Designing a minibinder for an anti-anti-sigma factor

Our target is an anti-anti-sigma factor from Gammaproteobacteria, with this sequence: MTIHAVTDDKIATITLGSTFDFSAVEEFRKAYSSQTAKEYIVDFRDTEYMDSSGLGMLLNMKRHLEGAAEKISLINCRTQVKKILLISRFEQKFHIT

We start from this 90-residue minibinder: MKKTLKEIAEKAYIELGGSKEKFEELYEKAKNKMKNEEDIAVYILSHKLEQRILFEIDENGNPKKKVSEEFLDELDEKLDEIIEKAKELQ

This is the structural model for those sequences.
């Protein structure tokens, strides 16, 4: 398993693997669905590649967490990942650091 | 006769400018890798976003401009429709 999640003090941190595309969709859904938190952090520290399927998974996550999560943050994004997020205006929906 | 997630996703894909033929191709590809119909629908609609991102990138891989807010709003509406239907089927 390349995606794992840990919740502490109502903050869920989901650490992604090296590639974030449609092959990760089931694992990602289980990761955020198994947590109960007020803030969710998606950690891209190991992620070298993301495509539009990854963008779709993030949008779907936000929709599923509507009403429960107060904040979803995308952290440690490398250059390629950050460019895709910004060209798609994801800073309007997520806190990107 | 109730609409399925597949039928809703197909209509959404076409309204976003996709073709029925490409939708079926993407659907068959996704079915080989995924069991959850909501995940399949999100995957297929994300293909339209990928096309828009590629259109906004110049020959050196640098963005010429951001994806239009109008397209993103339309995509959001279609994704909301998918999620609402998926909740009804739970």
């Amino acid at each position: 398993m390349t995606i794992h999640a840990v919740t502490d003090d109502k903050i869920a941190t989901i650490t992604l693997g090296s590639t974030f595309d449609f092959s990760a969709v089931e694992e990602f859904r289980k990761a955020y669905s198994s947590q109960t938190a007020k803030e969710y952090i998606v950690d891209f520290r190991d992620t070298e590649y993301m495509d539009s399927s990854g963008l779709g998974m993030l949008l779907n996550m936000k929709r599923h967490l509507e009403g429960a999560a107060e904040k979803i943050s995308l952290i440690n994004c490398r250059t390629q990942v950050k460019k895709i997020l910004l060209i798609s205006r994801f800073e309007q929906k997520f806190h990107i650091t | 006769m109730k609409k399925t997630l597949k039928e809703i996703a197909e209509k959404a894909y076409i309204e976003l400018g996709g073709s029925k033929e490409k939708f079926e191709e993407l659907y068959e590809k996704a079915k080989n890798k995924m069991k959850n119909e909501e995940d399949i629908a999100v995957y297929i609609l994300s293909h339209k976003l990928e096309q828009r991102i590629l259109f906004e990138i110049d020959e050196n891989g640098n963005p010429k401009k951001k994806v239009s807010e109008e397209f993103l709003d339309e995509l959001d509406e279609k994704l909301d429709e998918i999620i609402e239907k998926a909740k009804e089927l739970q």

The site is mostly helical. On the target, Phe22, Val25 and Arg29 form one patch, a helix running from Ser52 to His64 forms another, and a further stretch includes Ile84, Ile87 and Arg89. The binder meets them mainly with its third and fourth helices and the long loop between the two.

Every structure and outcome here is computed, and none has been tested by experiment. Each mutant is made from, and compared with, the best design so far, which we call the current lead.

1. We begin in the binder's fourth helix, with Leu79 to Glu. The predicted effect is strongly negative. Leucine rests against the target's Leu59 and Arg63, while glutamate keeps only Leu59. Packing shifts elsewhere too, with losses at the target's Phe22 and Val25. We might expect an acid to welcome a nearby arginine, but no salt bridge appears, and burying a charge beside a leucine is probably costly. We keep Leu79.

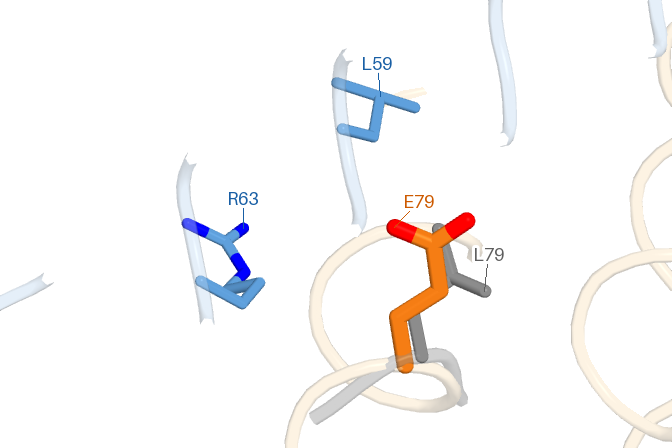
Leu79 to Glu beside the target's Leu59 and Arg63, with the old side chain in gray, the new one in orange and target residues in blue. These views use one predicted model apiece and draw its polar contacts as dashes; the description keeps to bonds found in a majority of the models.

2. Two substitutions come together in the binder's long loop, Pro63 to Ile and Lys66 to Ile. This mutant is predicted to bind far worse. Both original residues touch the target's Ile87, and the lysine also lies along its Arg89 and pairs with its Glu91. Afterward, the binder cannot be placed reliably. Losing proline's rigidity or lysine's charge could be responsible, but we cannot separate them, and neither substitution is kept.

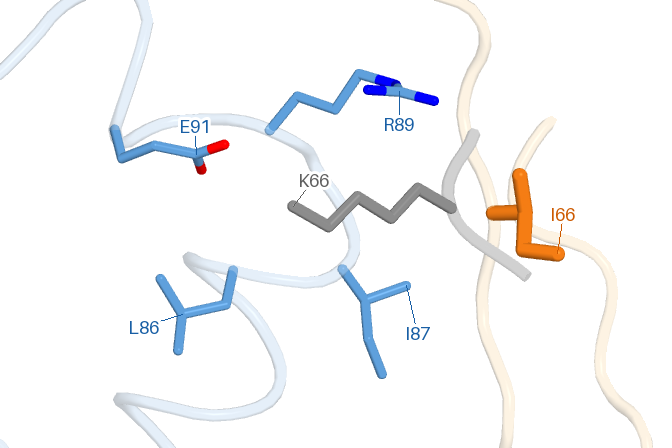
Lys66 to Ile, with the target's Leu86, Ile87, Arg89 and Glu91.

3. In the binder's third helix we take Glu38 to Trp, and predicted affinity falls sharply. Glutamate hydrogen-bonds to the target's Asn60 and His64. With tryptophan there is no trustworthy complex to inspect, but a bulky ring that cannot accept those bonds seems a poor match for this polar spot. Glu38 stays.

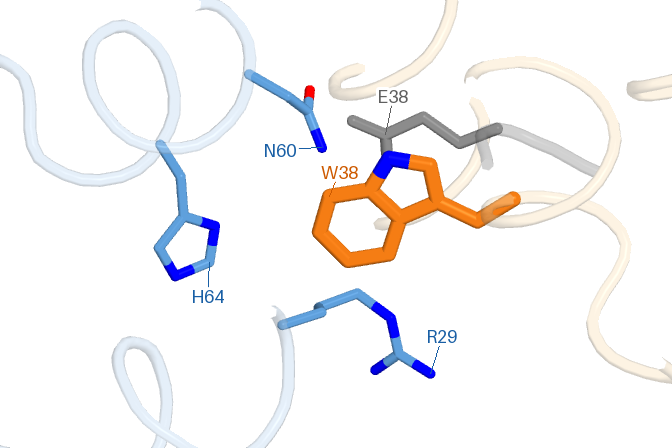
Glu38 to Trp, with the target's Arg29, Asn60 and His64.

4. Next is Met34 to Ile, in the loop before the binder's third helix. It is predicted to be beneficial. Methionine touches the target's Phe22 and Val25, and isoleucine only Val25. However, the binder's Lys35 gains a backbone hydrogen bond to the target's Glu26, and the binder's Glu38 gains a salt bridge to the target's Arg29. The shorter, branched side chain may let the loop settle more favorably. This becomes the current lead.

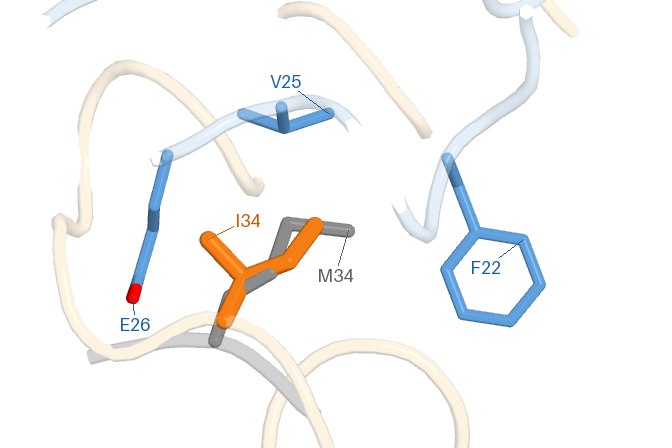
Met34 to Ile, with the target's Phe22, Val25 and Glu26.

5. Glu15 to Asp, in the binder's first helix, is predicted to be neutral. Neither residue has a lasting contact with the target, and the substitution keeps the charge while removing only a methylene group. The current lead is unchanged.

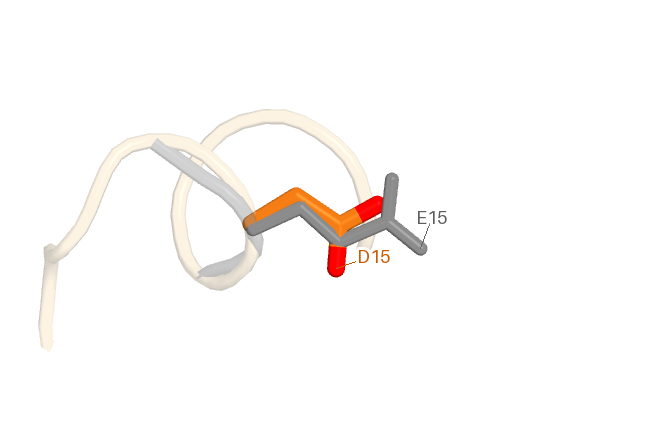
Glu15 to Asp, with no target residue near enough to draw.

6. With Lys33 to Arg, in the binder's second helix, predicted affinity holds about level. Lysine lies against the target's Phe22 and Ser23, while arginine keeps Phe22 and hydrogen-bonds to the backbone of Ser23. Meanwhile, the binder's Asn62 loses a hydrogen bond to the target's Lys83, so gain and loss may cancel. We stay with lysine.

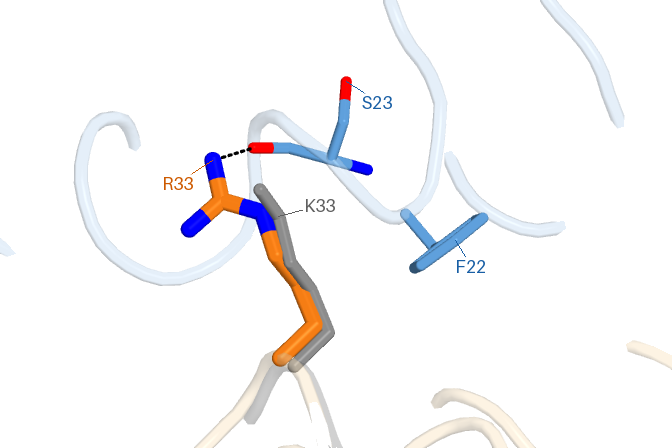
Lys33 to Arg, with the target's Phe22 and Ser23.

7. Now take Ile83 to Val, in the binder's fourth helix. The mutant is predicted to bind about as well as the current lead. Isoleucine reaches the target's Arg63 and His64, and the smaller valine only Arg63, which suggests that this histidine contact contributes little. Valine is not adopted.

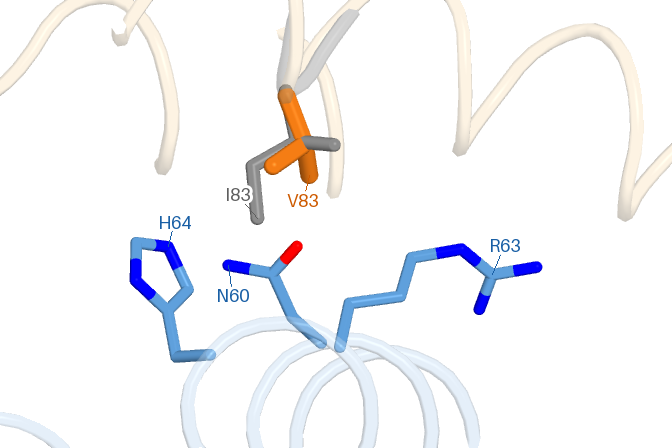
Ile83 to Val, with the target's Asn60, Arg63 and His64.

8. At the same position, Ile83 to Thr has essentially no predicted effect. Threonine only grazes the target's Asn60 and Arg63, and the binder's Glu38 loses its hydrogen bond to that asparagine. Since even a small polar residue is tolerated, close packing here appears dispensable. The current lead retains isoleucine.

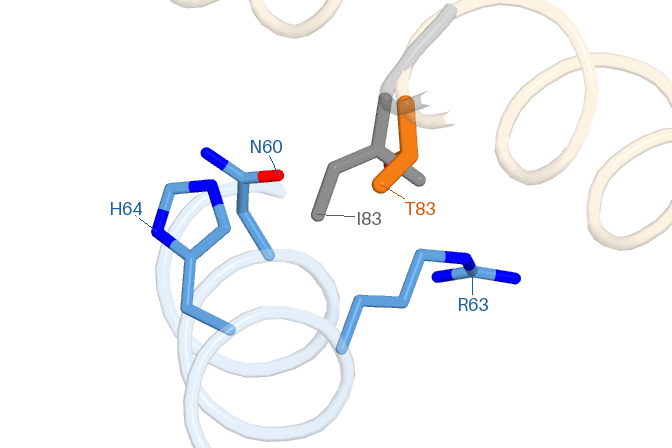
Ile83 to Thr, with the target's Asn60, Arg63 and His64.

9. One helical turn back, we try Leu79 to Tyr. It is predicted to be strongly deleterious. The ring keeps the target's Leu59 but trades its Arg63 for Gly56, and the binder's Lys35 and Asn62 lose hydrogen bonds to the target. Glutamate and tyrosine both give up the arginine contact, so this position seems to suit a nonpolar side chain of leucine's size. Leu79 remains.

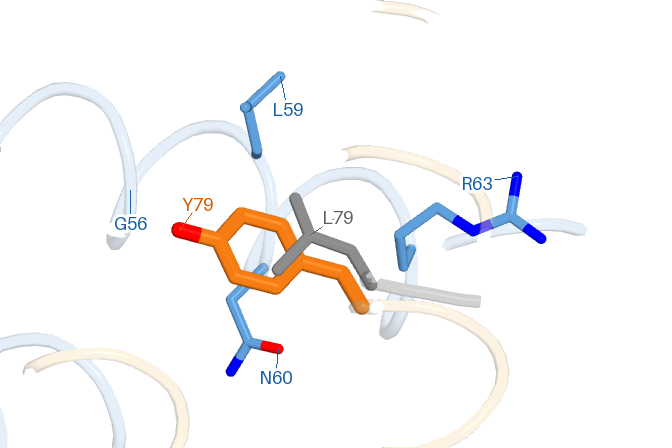
Leu79 to Tyr, with the target's Gly56, Leu59, Asn60 and Arg63.

10. In the binder's long loop we change Ile57 to Met, and predicted affinity rises. Isoleucine scarcely reaches the target's Ile87, whereas methionine settles against it. A longer, more flexible hydrophobic chain plausibly closes the gap. Met57 joins Ile34 in the current lead.

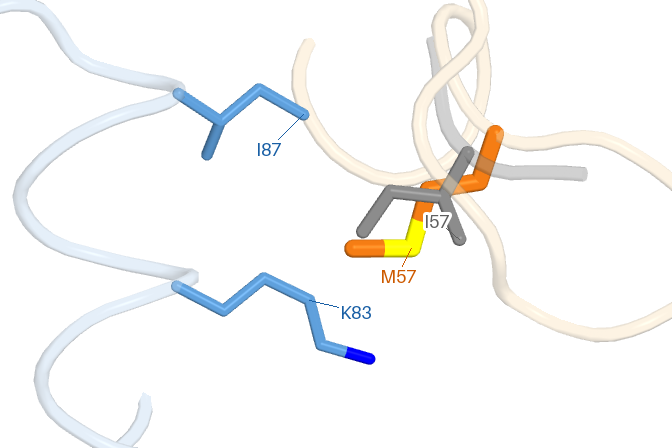
Ile57 to Met, with the target's Lys83 and Ile87.

11. Arg52 to Glu reverses a charge at the end of the binder's third helix. The predicted effect is positive. Neither side chain holds a contact with the target, but nearby the binder's Ile53 gains packing against the target's Ile84, and the binder's Phe55 against both Ile84 and Ile87. The benefit looks indirect, perhaps through a better seated loop, though the contacts do not tell us how. We carry Glu52 forward.

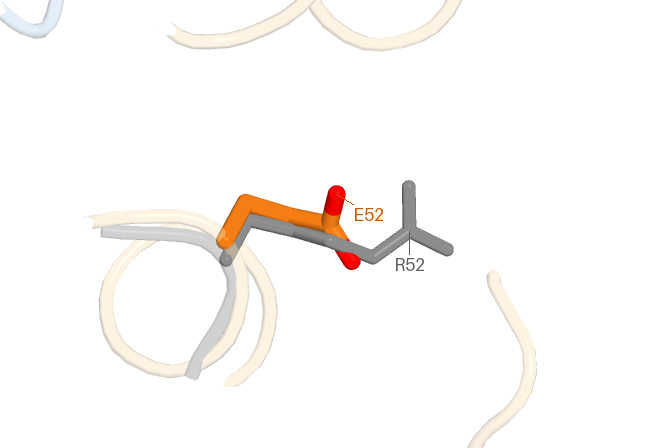
Arg52 to Glu, with no target residue close enough to show.

12. We return to Ile83 to Val, now in a binder carrying Met57 and Glu52. Predicted affinity hardly moves. As before, valine keeps the target's Arg63 and lets go of its His64, so the tolerance holds in this background too. The current lead stands.

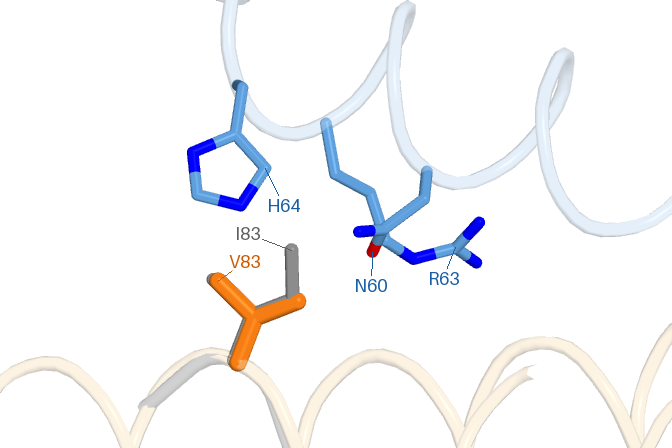
Ile83 to Val, shown beside the target's Asn60, Arg63 and His64.

13. This mutant combines His47 to Lys, in the binder's third helix, with Lys64 to Val, in its long loop. It is predicted to bind better. Neither original residue steadily touches the target, nor does the valine, and the new lysine just brushes the target's Asp51 and Ser52. The binder's Tyr43 and Phe55 gain packing against the target's Ser53 and Gln80, respectively. The binder's Glu50, however, loses its hydrogen bond to the target's Ser52 and sits near the negative Asp51. The new lysine might ease that repulsion, but we cannot credit either substitution alone. Both enter the current lead.

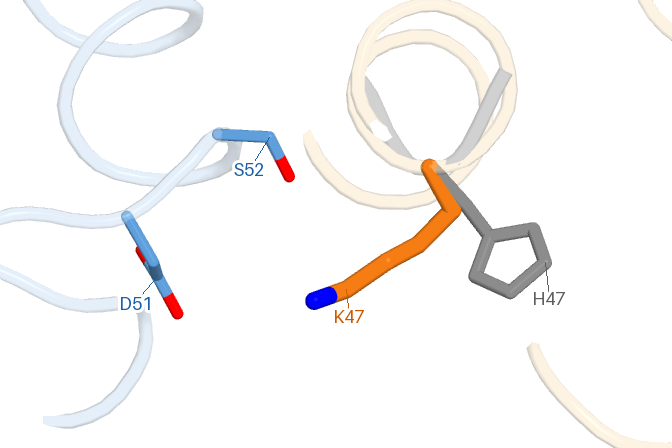
His47 to Lys, with the target's Asp51 and Ser52.

14. For Glu56 to Gln, in the binder's long loop, the predicted effect is negative. Glutamine rests against the target's Ile87, which glutamate only skims, and the binder's Pro63 picks up the target's Lys83. But next door, the binder's Phe55 comes away from the target's Gln80, Lys83 and Ile84. The gains apparently fail to repay the displaced ring, so we keep Glu56.

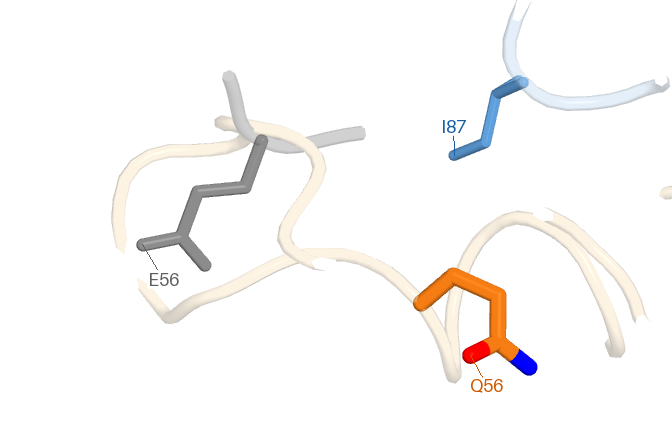
Glu56 to Gln near the target's Ile87, with the old binder laid onto the new pose.

15. Asn36 to Tyr, in the loop before the binder's third helix, is predicted to be neutral. Tyrosine lies against the target's Arg29, where asparagine makes only glancing contact. Elsewhere, the binder's Ser46 gains packing against the target's Ser52, while the binder's Tyr43 loses the target's Ser53. It looks like an even trade, and Asn36 stays.

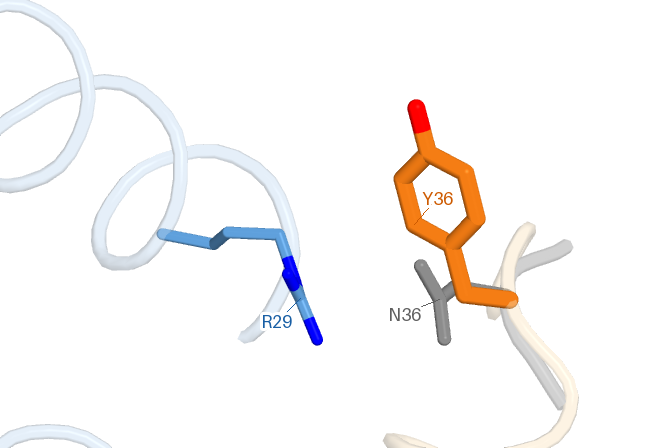
Asn36 to Tyr, with the target's Arg29.

16. Within the binder's third helix we take Ser46 to Pro. Predicted affinity falls steeply. A backbone hydrogen bond to the target's Ser52 gives way to packing against its Ser52 and Gly56. The binder's Lys29, Tyr43 and Ile53 all lose contacts, and its Asp39 ends up near the target's like-charged Glu26. Proline lacks an amide hydrogen and probably distorts this central helix. We retain serine.

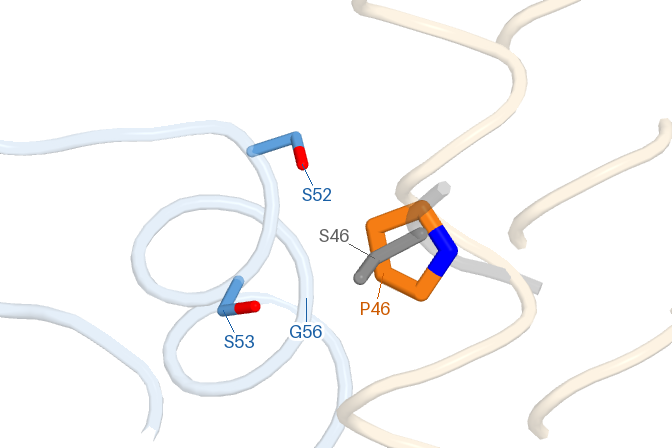
Ser46 to Pro, with the target's Ser52, Ser53 and Gly56.

17. With Phe55 to Met, in the long loop, the binder is predicted to bind worse. Phenylalanine spreads across the target's Gln80, Lys83, Ile84 and Ile87, whereas methionine finds no stable contact, and neighboring loop contacts shift. Being hydrophobic seems insufficient here, and the broad, rigid ring is probably what fits. Phe55 is kept.

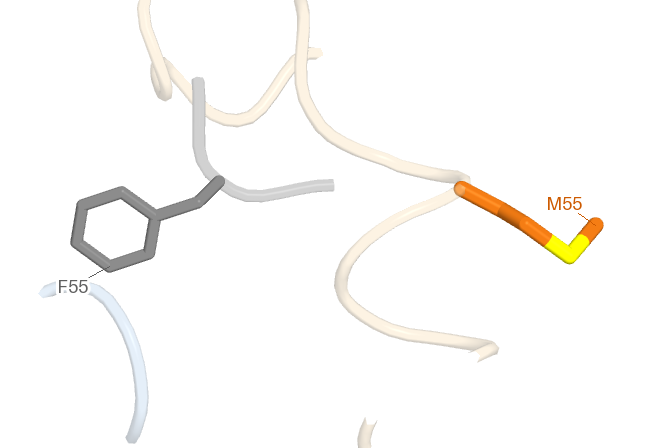
Phe55 to Met, with the old binder laid onto the new pose and no target residue near enough to draw.

18. Further along that loop, Val67 to Trp is predicted to be highly deleterious. Valine nestles against the target's Ile87 and Ser88, with backbone hydrogen bonds to its Ile87 and Arg89. The mutant yields no dependable binding arrangement. A reasonable inference is that tryptophan is too large for a place where the two backbones come so close. We keep valine.

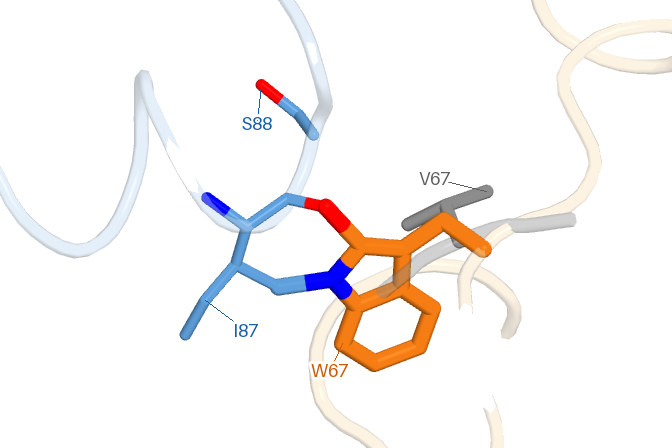
Val67 to Trp, with the target's Ile87 and Ser88.

The best design overall is mutant 13, which carries Met34 to Ile, His47 to Lys, Arg52 to Glu, Ile57 to Met and Lys64 to Val. It is predicted to bind far better than the starting design, and its interface is modelled with confidence.

Here is its sequence: MKKTLKEIAEKAYIELGGSKEKFEELYEKAKNKIKNEEDIAVYILSKKLEQEILFEMDENGNPVKKVSEEFLDELDEKLDEIIEKAKELQ

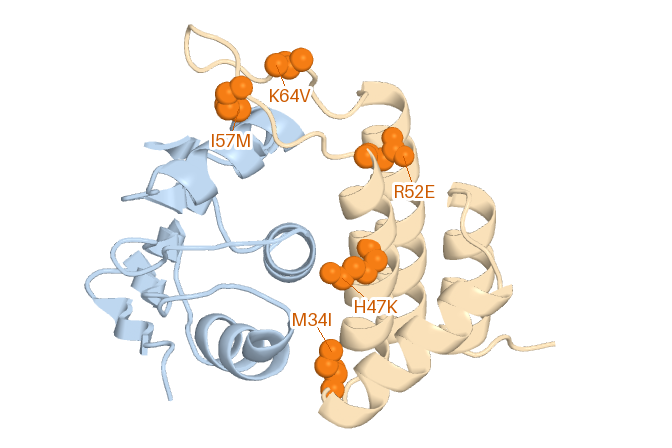
The whole final complex, with the target in pale blue, the binder in pale orange and the side chains that differ from the start as orange spheres.

So what does this target want from a binder? Around the target's Ile84 and Ile87, the predictions favor a closely fitted hydrophobic loop, with an aromatic ring at binder position 55, methionine's reach at 57 and a compact valine at 67, where the backbones meet. The binder's Pro63 and Lys66 are best retained, although they are tested only as a pair.

Along the target's central helix, the predictions favor leucine at binder position 79, a hydrogen-bonding glutamate at 38 and serine over proline at 46. Beside the target's Val25, they prefer isoleucine to methionine at binder position 34. They also favor the binder's Glu52, and Lys47 together with Val64, so residues with little direct contact deserve attention. Binder positions 15, 33, 36 and 83 are indifferent to the substitutions tried.

What the predictions discourage is an acid in place of the binder's Leu79, large rings at its positions 38, 67 and 79, proline within its third helix, and loop changes that pull its Phe55 off the target. A new contact is worth having only when we have checked what it costs the rest of the interface.